# Antibody Fv edits against the type III chaperone ShcF

Target, ShcF from Gammaproteobacteria: MKNSFDRLIDGLAKDYGMPSFPEKKHEHEIYCFEFNTGVSIKIYQDKFRWVYFVAEIGQLHKTDADTLISILYLNSFSFRKPFFTLGLNSKKIGELHARTPLLEVDNVQMREVFENLLGVAAEIKKMFDFN

Starting Fv, numbered sequentially along each chain: VH: QVQLVQSGAEVKKPGSSVKVSCKASGYTFTNFYISWVRQAPGQGLEWIGGIDFSDGETNYNAKFQGRVTITVDKSTTTAYMELSSLRSEDTAVYFCARSTFTANIDYLTVWGQGTTVTVSS VL: DIQMTQSPSSLSASVGDRVTITCKASQSVYYFLAWYQQKPGKAPKFLIYAARVLYSGVPDRFSGSGSGTDFTLTISSLQPEDFATYFCQQNLGEATTFGQGTKLEIK

Structure prediction before any mutation:
């Protein structure tokens, strides 16, 4: 049975002209959107009613000091919304992610966060050659 | 596509104030960050300050602190820059520009057409 | 404030020439450097960000390089529409600052 989060995902897929996701097999499915830019975005809800947006942007190949410090500056404190955090996972794959309470998310907010994340992820790939 | 349209040219006397408007139009998924930049005749570009449309947070160049006020009207998607105690050296073209939305780094991707402010006796 | 110094302040060149403009920061700005083009009576146009990334719609004859304090804008084969003034901008400091400009004139 689709919950409010699953209906938000269906709305997002429709906005991008994509088919609805298959009927879920688990209460908290991970929904994945893949783009020809090499960005993939995973969206899921945890058991504490938080929604997570995670963009995988590829491996970081340049590790000179200026590159690493520039990436750290991208994470400096800001009041800007949505707030995204850039890091590397255990495989050195770049991840740009955000989280928000499900209660604060409607179809407009879902689309806004998703599109901003996709755009920022694509730009960070260009800035630092994640691939 | 975002477009920035500024108010028309102004002629002002020393000691007066000027308020320039910058109306943003076009579809966007993000909050706007608007910077104000001026260019005196034959001179380079000088950043005045900026404002976040989402919360009205401002940041000013120290040179202008105390003389400039930047505001927004969310209902009309319009930013304003008011410069007081005008002097002849404030004669310039005043631009608004929207910064690109990236993490904590702003580049001025879209510019208004400019507003000429002339301060003379 | 971080001071940005451009060289040269002006130069003359012919269509088809390769042109190089430099920008030096008073302290490291890492990769946080942008380039702008401005024609007389017009607003600046955004060209390059993060020192080297071309903005959408910018011809690939434009390129940027450098990090830290020393940056270069290169135009590989000048076209008539490229005669303009070019500005660099740092966006690391609390107050963004611009170089004084480099005027590129037709010879």

No experiment stands behind these structures or outcomes; all are predictions.

## Design 1: heavy F29H + light V53Q

These edits render the binder neither more nor less potent in predicted binding. Heavy Phe29 rests against target Glu115, which histidine only grazes. Light Val53 leans on target Lys126, while glutamine hydrogen-bonds to that residue's backbone and meets target Met127. Light Tyr49 and Arg52 lose hydrogen bonds nearby, perhaps cancelling the gain. The starting Fv remains the incumbent.

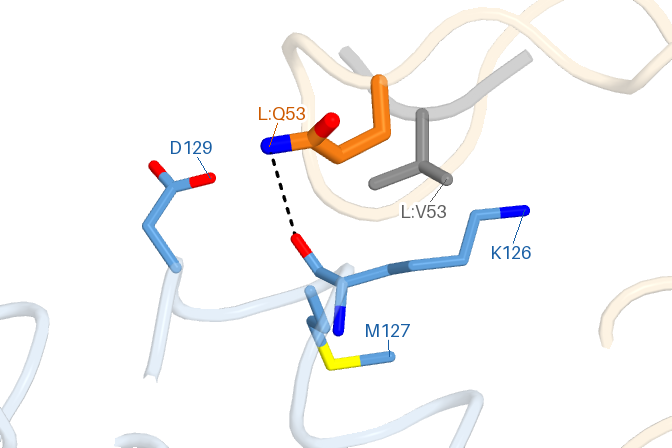
Light V53Q beside target Lys126, Met127 and Asp129, with the old side chain gray, the new orange and target residues blue. Dashes in these pictures mark polar contacts in a single prediction; a bond that most other predictions lack is treated as absent in the text.

## Design 2: heavy T100I + I105T

It would seem that this pair leaves predicted affinity far lower. Heavy Thr100 has no stable target contact, whereas heavy Ile105 makes a hydrophobic one with target Leu74. The variant cannot be placed reliably on ShcF, so contacts cannot explain the drop.

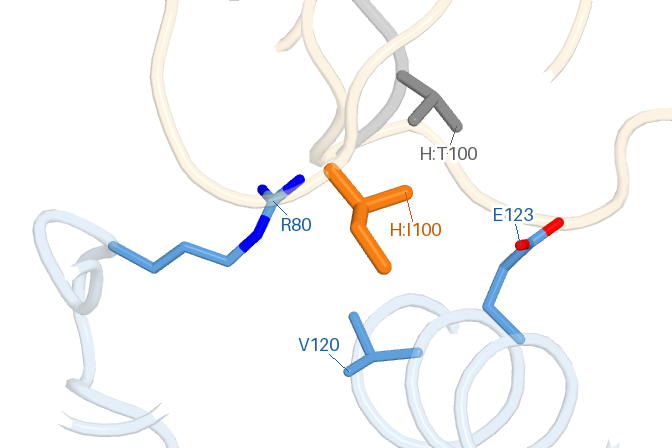
Heavy T100I with target Arg80, Val120 and Glu123.

## Design 3: light S28Y + F32T

Modelled affinity after these edits: sharply reduced. Light Ser28 merely brushes target Asp66, but light Phe32 lies across helical target residues Ser70, Tyr73 and Leu74. Threonine probably cannot cover that surface as a ring does, though the edits are not separated and the variant's binding geometry is uncertain.

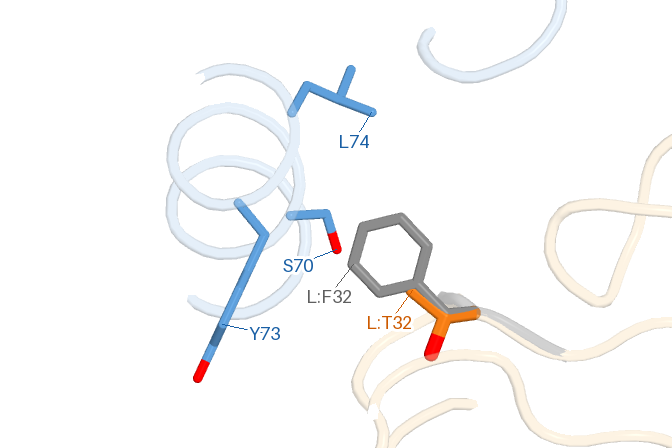
Light F32T, laid onto the incumbent's pose, with target Ser70, Tyr73 and Leu74.

## Design 4: heavy F101Y + light R52S

Predicted engagement of the target persists about unchanged. The ring at heavy 101 shifts from target Lys81 and Pro82 to Arg80 and Val120. Serine gives up light Arg52's salt bridge to target Asp129 and its hydrogen bonds to the target backbone. It also removes a positive charge near target Lys62, which may compensate.

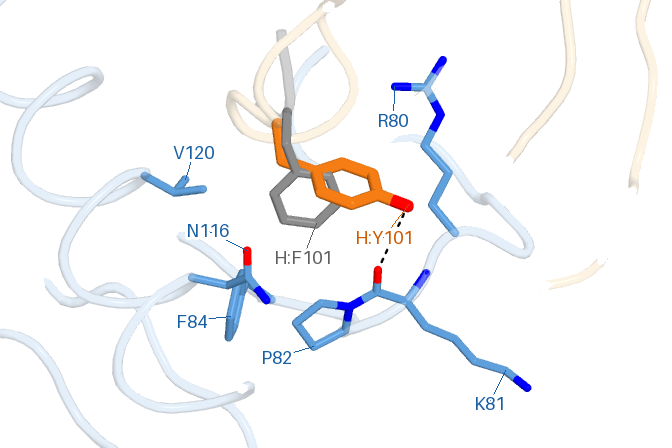
Heavy F101Y among target Arg80, Lys81, Pro82 and Val120.

## Design 5: heavy T102V + A103P

Together these CDR-H3 edits make predicted binding stronger. Heavy Thr102 hardly reaches the target, while valine, similar in size but nonpolar, settles against helical target residues Glu123 and Met127. Heavy 103 trades target Leu74 for Val120, and proline may stiffen the loop. Heavy Asp55 gains a salt bridge to target Lys81 as light Arg52 loses its own to target Asp129. Both edits carry forward into the new incumbent.

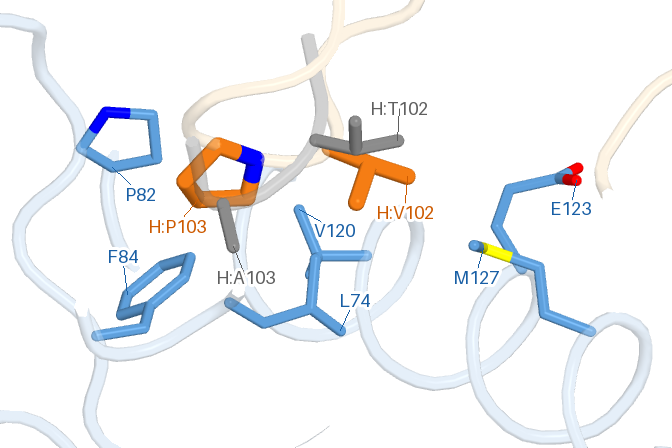
Heavy T102V + A103P with target Leu74, Val120, Glu123 and Met127.

## Design 6: heavy Y33E + light Y31N

This pair renders the binder far less potent in modelled binding. Heavy Tyr33 lies against target Arg80, whereas glutamate finds no lasting partner despite its complementary charge. Light Tyr31 covers target Asp66 and Thr67 and hydrogen-bonds to Asp64 and Ser70; asparagine makes only glancing contacts. Heavy Asp55 and Asn104 also lose polar bonds. One or both rings seem to supply packing that smaller polar groups cannot.

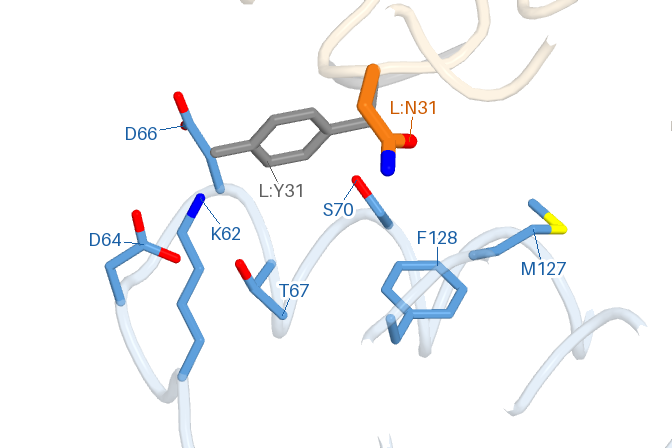
Light Y31N with target Asp64, Asp66, Thr67 and Ser70.

## Design 7: heavy P103L + light Y30K

These edits appear to leave computed affinity much lower. Heavy Pro103 touches target Val120, and leucine adds target Leu74, Phe84, Leu96 and Ile124. Lysine keeps light Tyr30's contact with target Ile69 but loses Asp66. Heavy Asp55 and Asp106 forfeit their salt bridges to target Lys81 and Arg80. The leucine may displace CDR-H3, or the missing ring may be the cost.

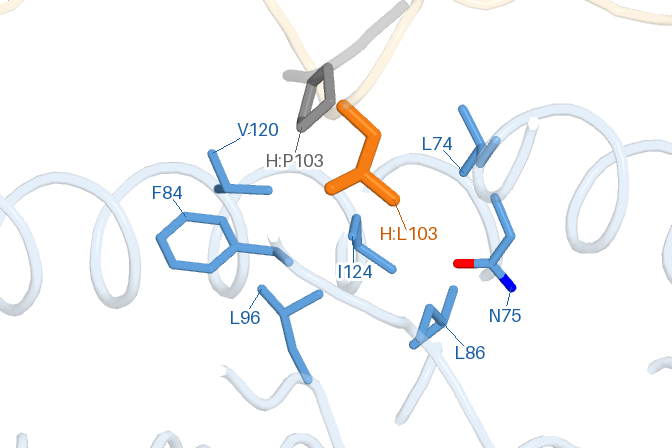
Heavy P103L among target Leu74, Phe84, Leu96, Val120 and Ile124.

## Design 8: heavy T30N + V102K

Expected affinity after this pair: reduced. At heavy 30, asparagine turns a faint contact with target Glu112 into a hydrogen bond. Lysine abandons heavy Val102's packing against target Glu123 and Met127 and bonds to the target's Leu74 backbone. Heavy Asn104 loses its bond to target Ser78, although light Arg52 regains its salt bridge. A long, charged side chain may fit this partly hydrophobic site poorly.

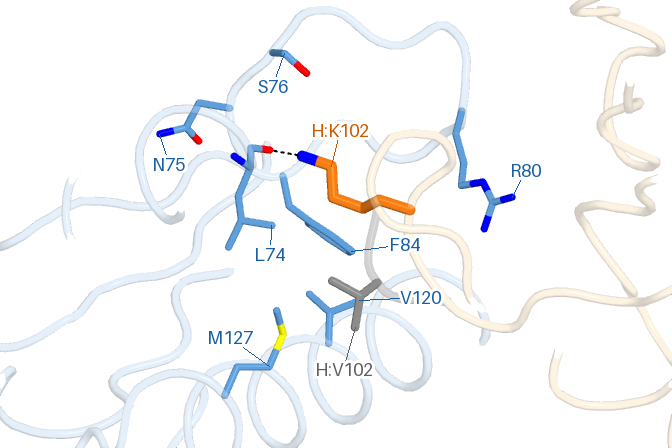
Heavy V102K with target Leu74, Arg80 and Met127.

## Design 9: heavy D55N + F101L

Modelled engagement of the target intensifies. Heavy 55 exchanges its salt bridge with target Lys81 for a hydrogen bond to the target's Phe79 backbone. Heavy Phe101 only skims target Pro82 and Asn116, while leucine nestles against both, suggesting a better shape match. The backbones of heavy Thr30 and Asn31 gain bonds to target Glu112, though heavy Pro103 and Ile105 lose packing. Both edits join the incumbent, their separate contributions unknown.

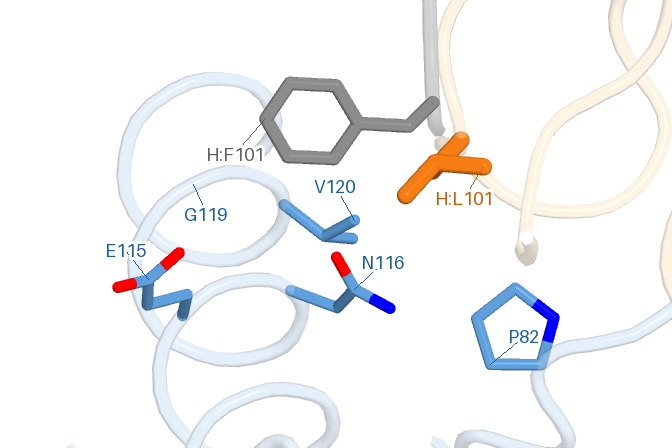
Heavy F101L with target Pro82, Asn116 and Val120.

## Design 10: heavy E57I + light Y31L

These edits make predicted binding little different. Heavy 57 contacts target Phe79 with either side chain. Leucine at light 31 keeps target Thr67 and swaps Asp64 and Asp66 for Ser70 and Phe128. Heavy Phe29 loses its packing while other heavy residues gain some. Set beside design 6, this suggests that light 31 needs hydrophobic bulk more than tyrosine specifically.

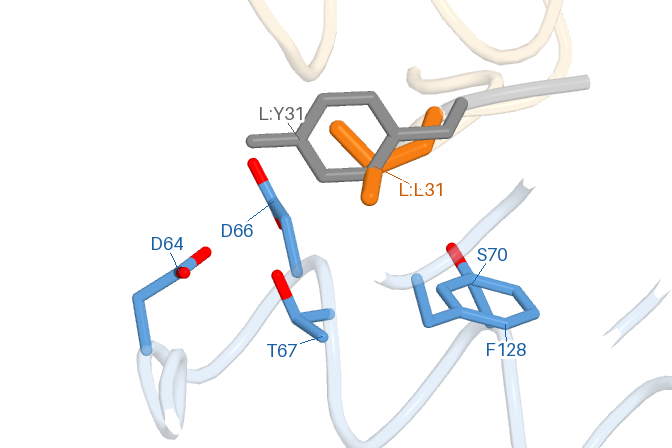
Light Y31L with target Thr67, Ser70 and Phe128.

## Design 11: heavy N31S + T109Q

This pair renders the binder about equally potent in computed binding. Serine replaces heavy Asn31's contacts at target Glu112 with a hydrogen bond to target Asn116, and heavy Thr30 also releases Glu112, apparently an even trade. Heavy 109 makes no consistent contact before or after.

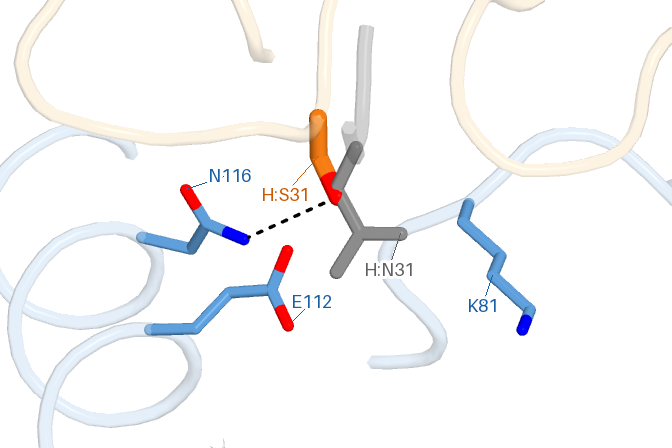
Heavy N31S with target Lys81, Glu112 and Asn116.

## Design 12: heavy N31S + I105T

It would seem that these edits leave predicted affinity roughly where it was. Heavy Ser31 again takes target Asn116 in place of Glu112. Heavy 105 keeps its hydrogen bond to target Arg80, made through its own backbone. That tolerance casts suspicion on heavy T100I in design 2, although the surrounding loop has since changed.

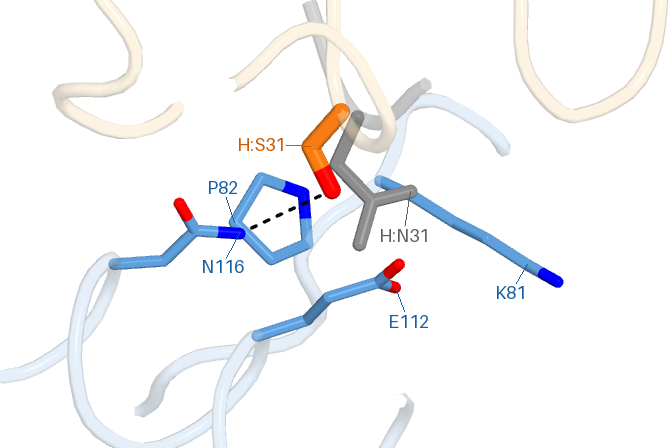
Heavy N31S with target Pro82, Glu112 and Asn116.

## Design 13: heavy N31H + I105Q

Computed affinity after this pair: essentially unchanged. Histidine preserves heavy Asn31's hold on target Glu112 and adds Lys81 and Pro82. Heavy Gln105 retains the backbone bond to target Arg80 and reaches Leu74. Heavy Leu101 slips off target Pro82, possibly offsetting these additions.

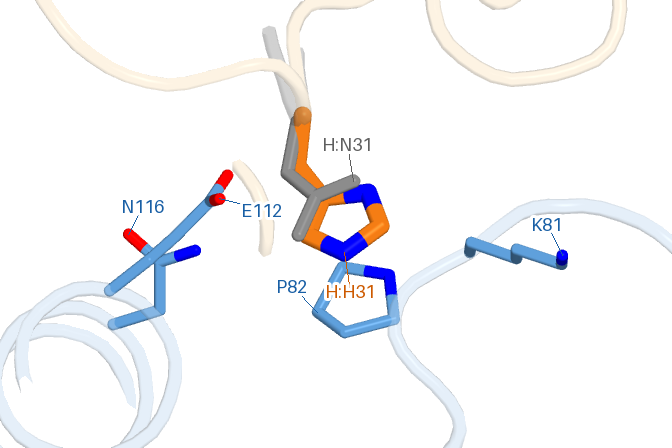
Heavy N31H with target Lys81, Pro82 and Glu112.

## Design 14: heavy Y33W + P103W

Predicted engagement of the target wanes. Either ring at heavy 33 rests on target Arg80. Heavy Pro103 only grazes target Leu74, Phe84 and Val120, whereas tryptophan presses into them and reaches Leu86, Leu96 and Ile124. Heavy Phe29 and Thr30 lose contact with target Glu112. As in design 7, filling this pocket may pull other contacts out of place.

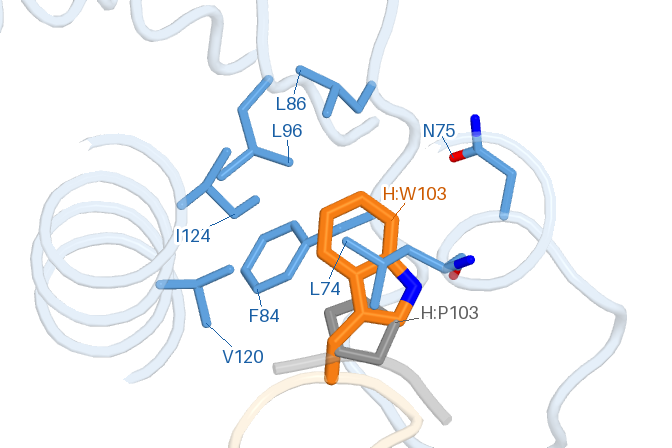
Heavy P103W among target Leu74, Phe84, Leu86, Val120 and Ile124.

## Heavy D55N + F101L + T102V + A103P

Design 9 is the best overall, with far better predicted binding than the start and a moderately confident interface.

Its sequence: VH: QVQLVQSGAEVKKPGSSVKVSCKASGYTFTNFYISWVRQAPGQGLEWIGGIDFSNGETNYNAKFQGRVTITVDKSTTTAYMELSSLRSEDTAVYFCARSTLVPNIDYLTVWGQGTTVTVSS VL: DIQMTQSPSSLSASVGDRVTITCKASQSVYYFLAWYQQKPGKAPKFLIYAARVLYSGVPDRFSGSGSGTDFTLTISSLQPEDFATYFCQQNLGEATTFGQGTKLEIK

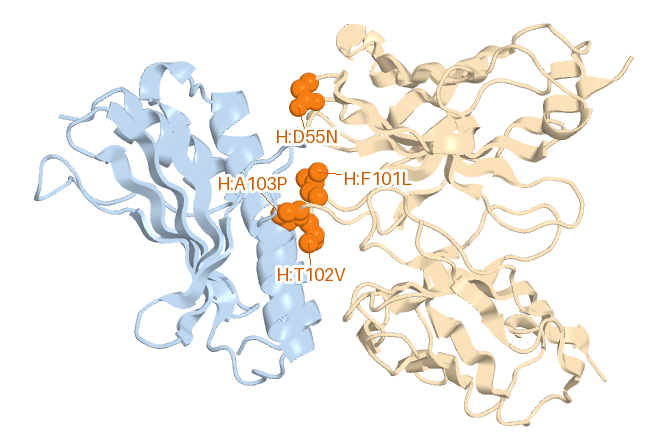
The final complex, with ShcF pale blue, the Fv pale orange and side chains that differ from the start as orange spheres.

## What ShcF wants from a binder

The predictions favor large hydrophobic side chains along the target helix from Asp66 to Leu74: rings at light 30 and 32, and tyrosine or leucine at light 31. In heavy CDR-H3 they favor modest nonpolar residues, with Leu101 against target Pro82 and Asn116, Val102 against target Leu74, Glu123 and Met127, and proline at 103.

Around the target loop from Ser76 to Lys81, they favor hydrogen-bonding heavy Asn55 and Asn104, with acidic heavy Asp106 and aromatic heavy Tyr33 holding target Arg80. Heavy 31, 57 and 105 tolerate substitution in the final background.

Because edits come in pairs, single-position preferences are inferences. The predictions argue against bulk at heavy 103, lysine at heavy 102, replacing the light-chain rings or heavy Tyr33 with polar residues, and possibly isoleucine at heavy 100. Extra contacts at one position do not ensure better predicted binding.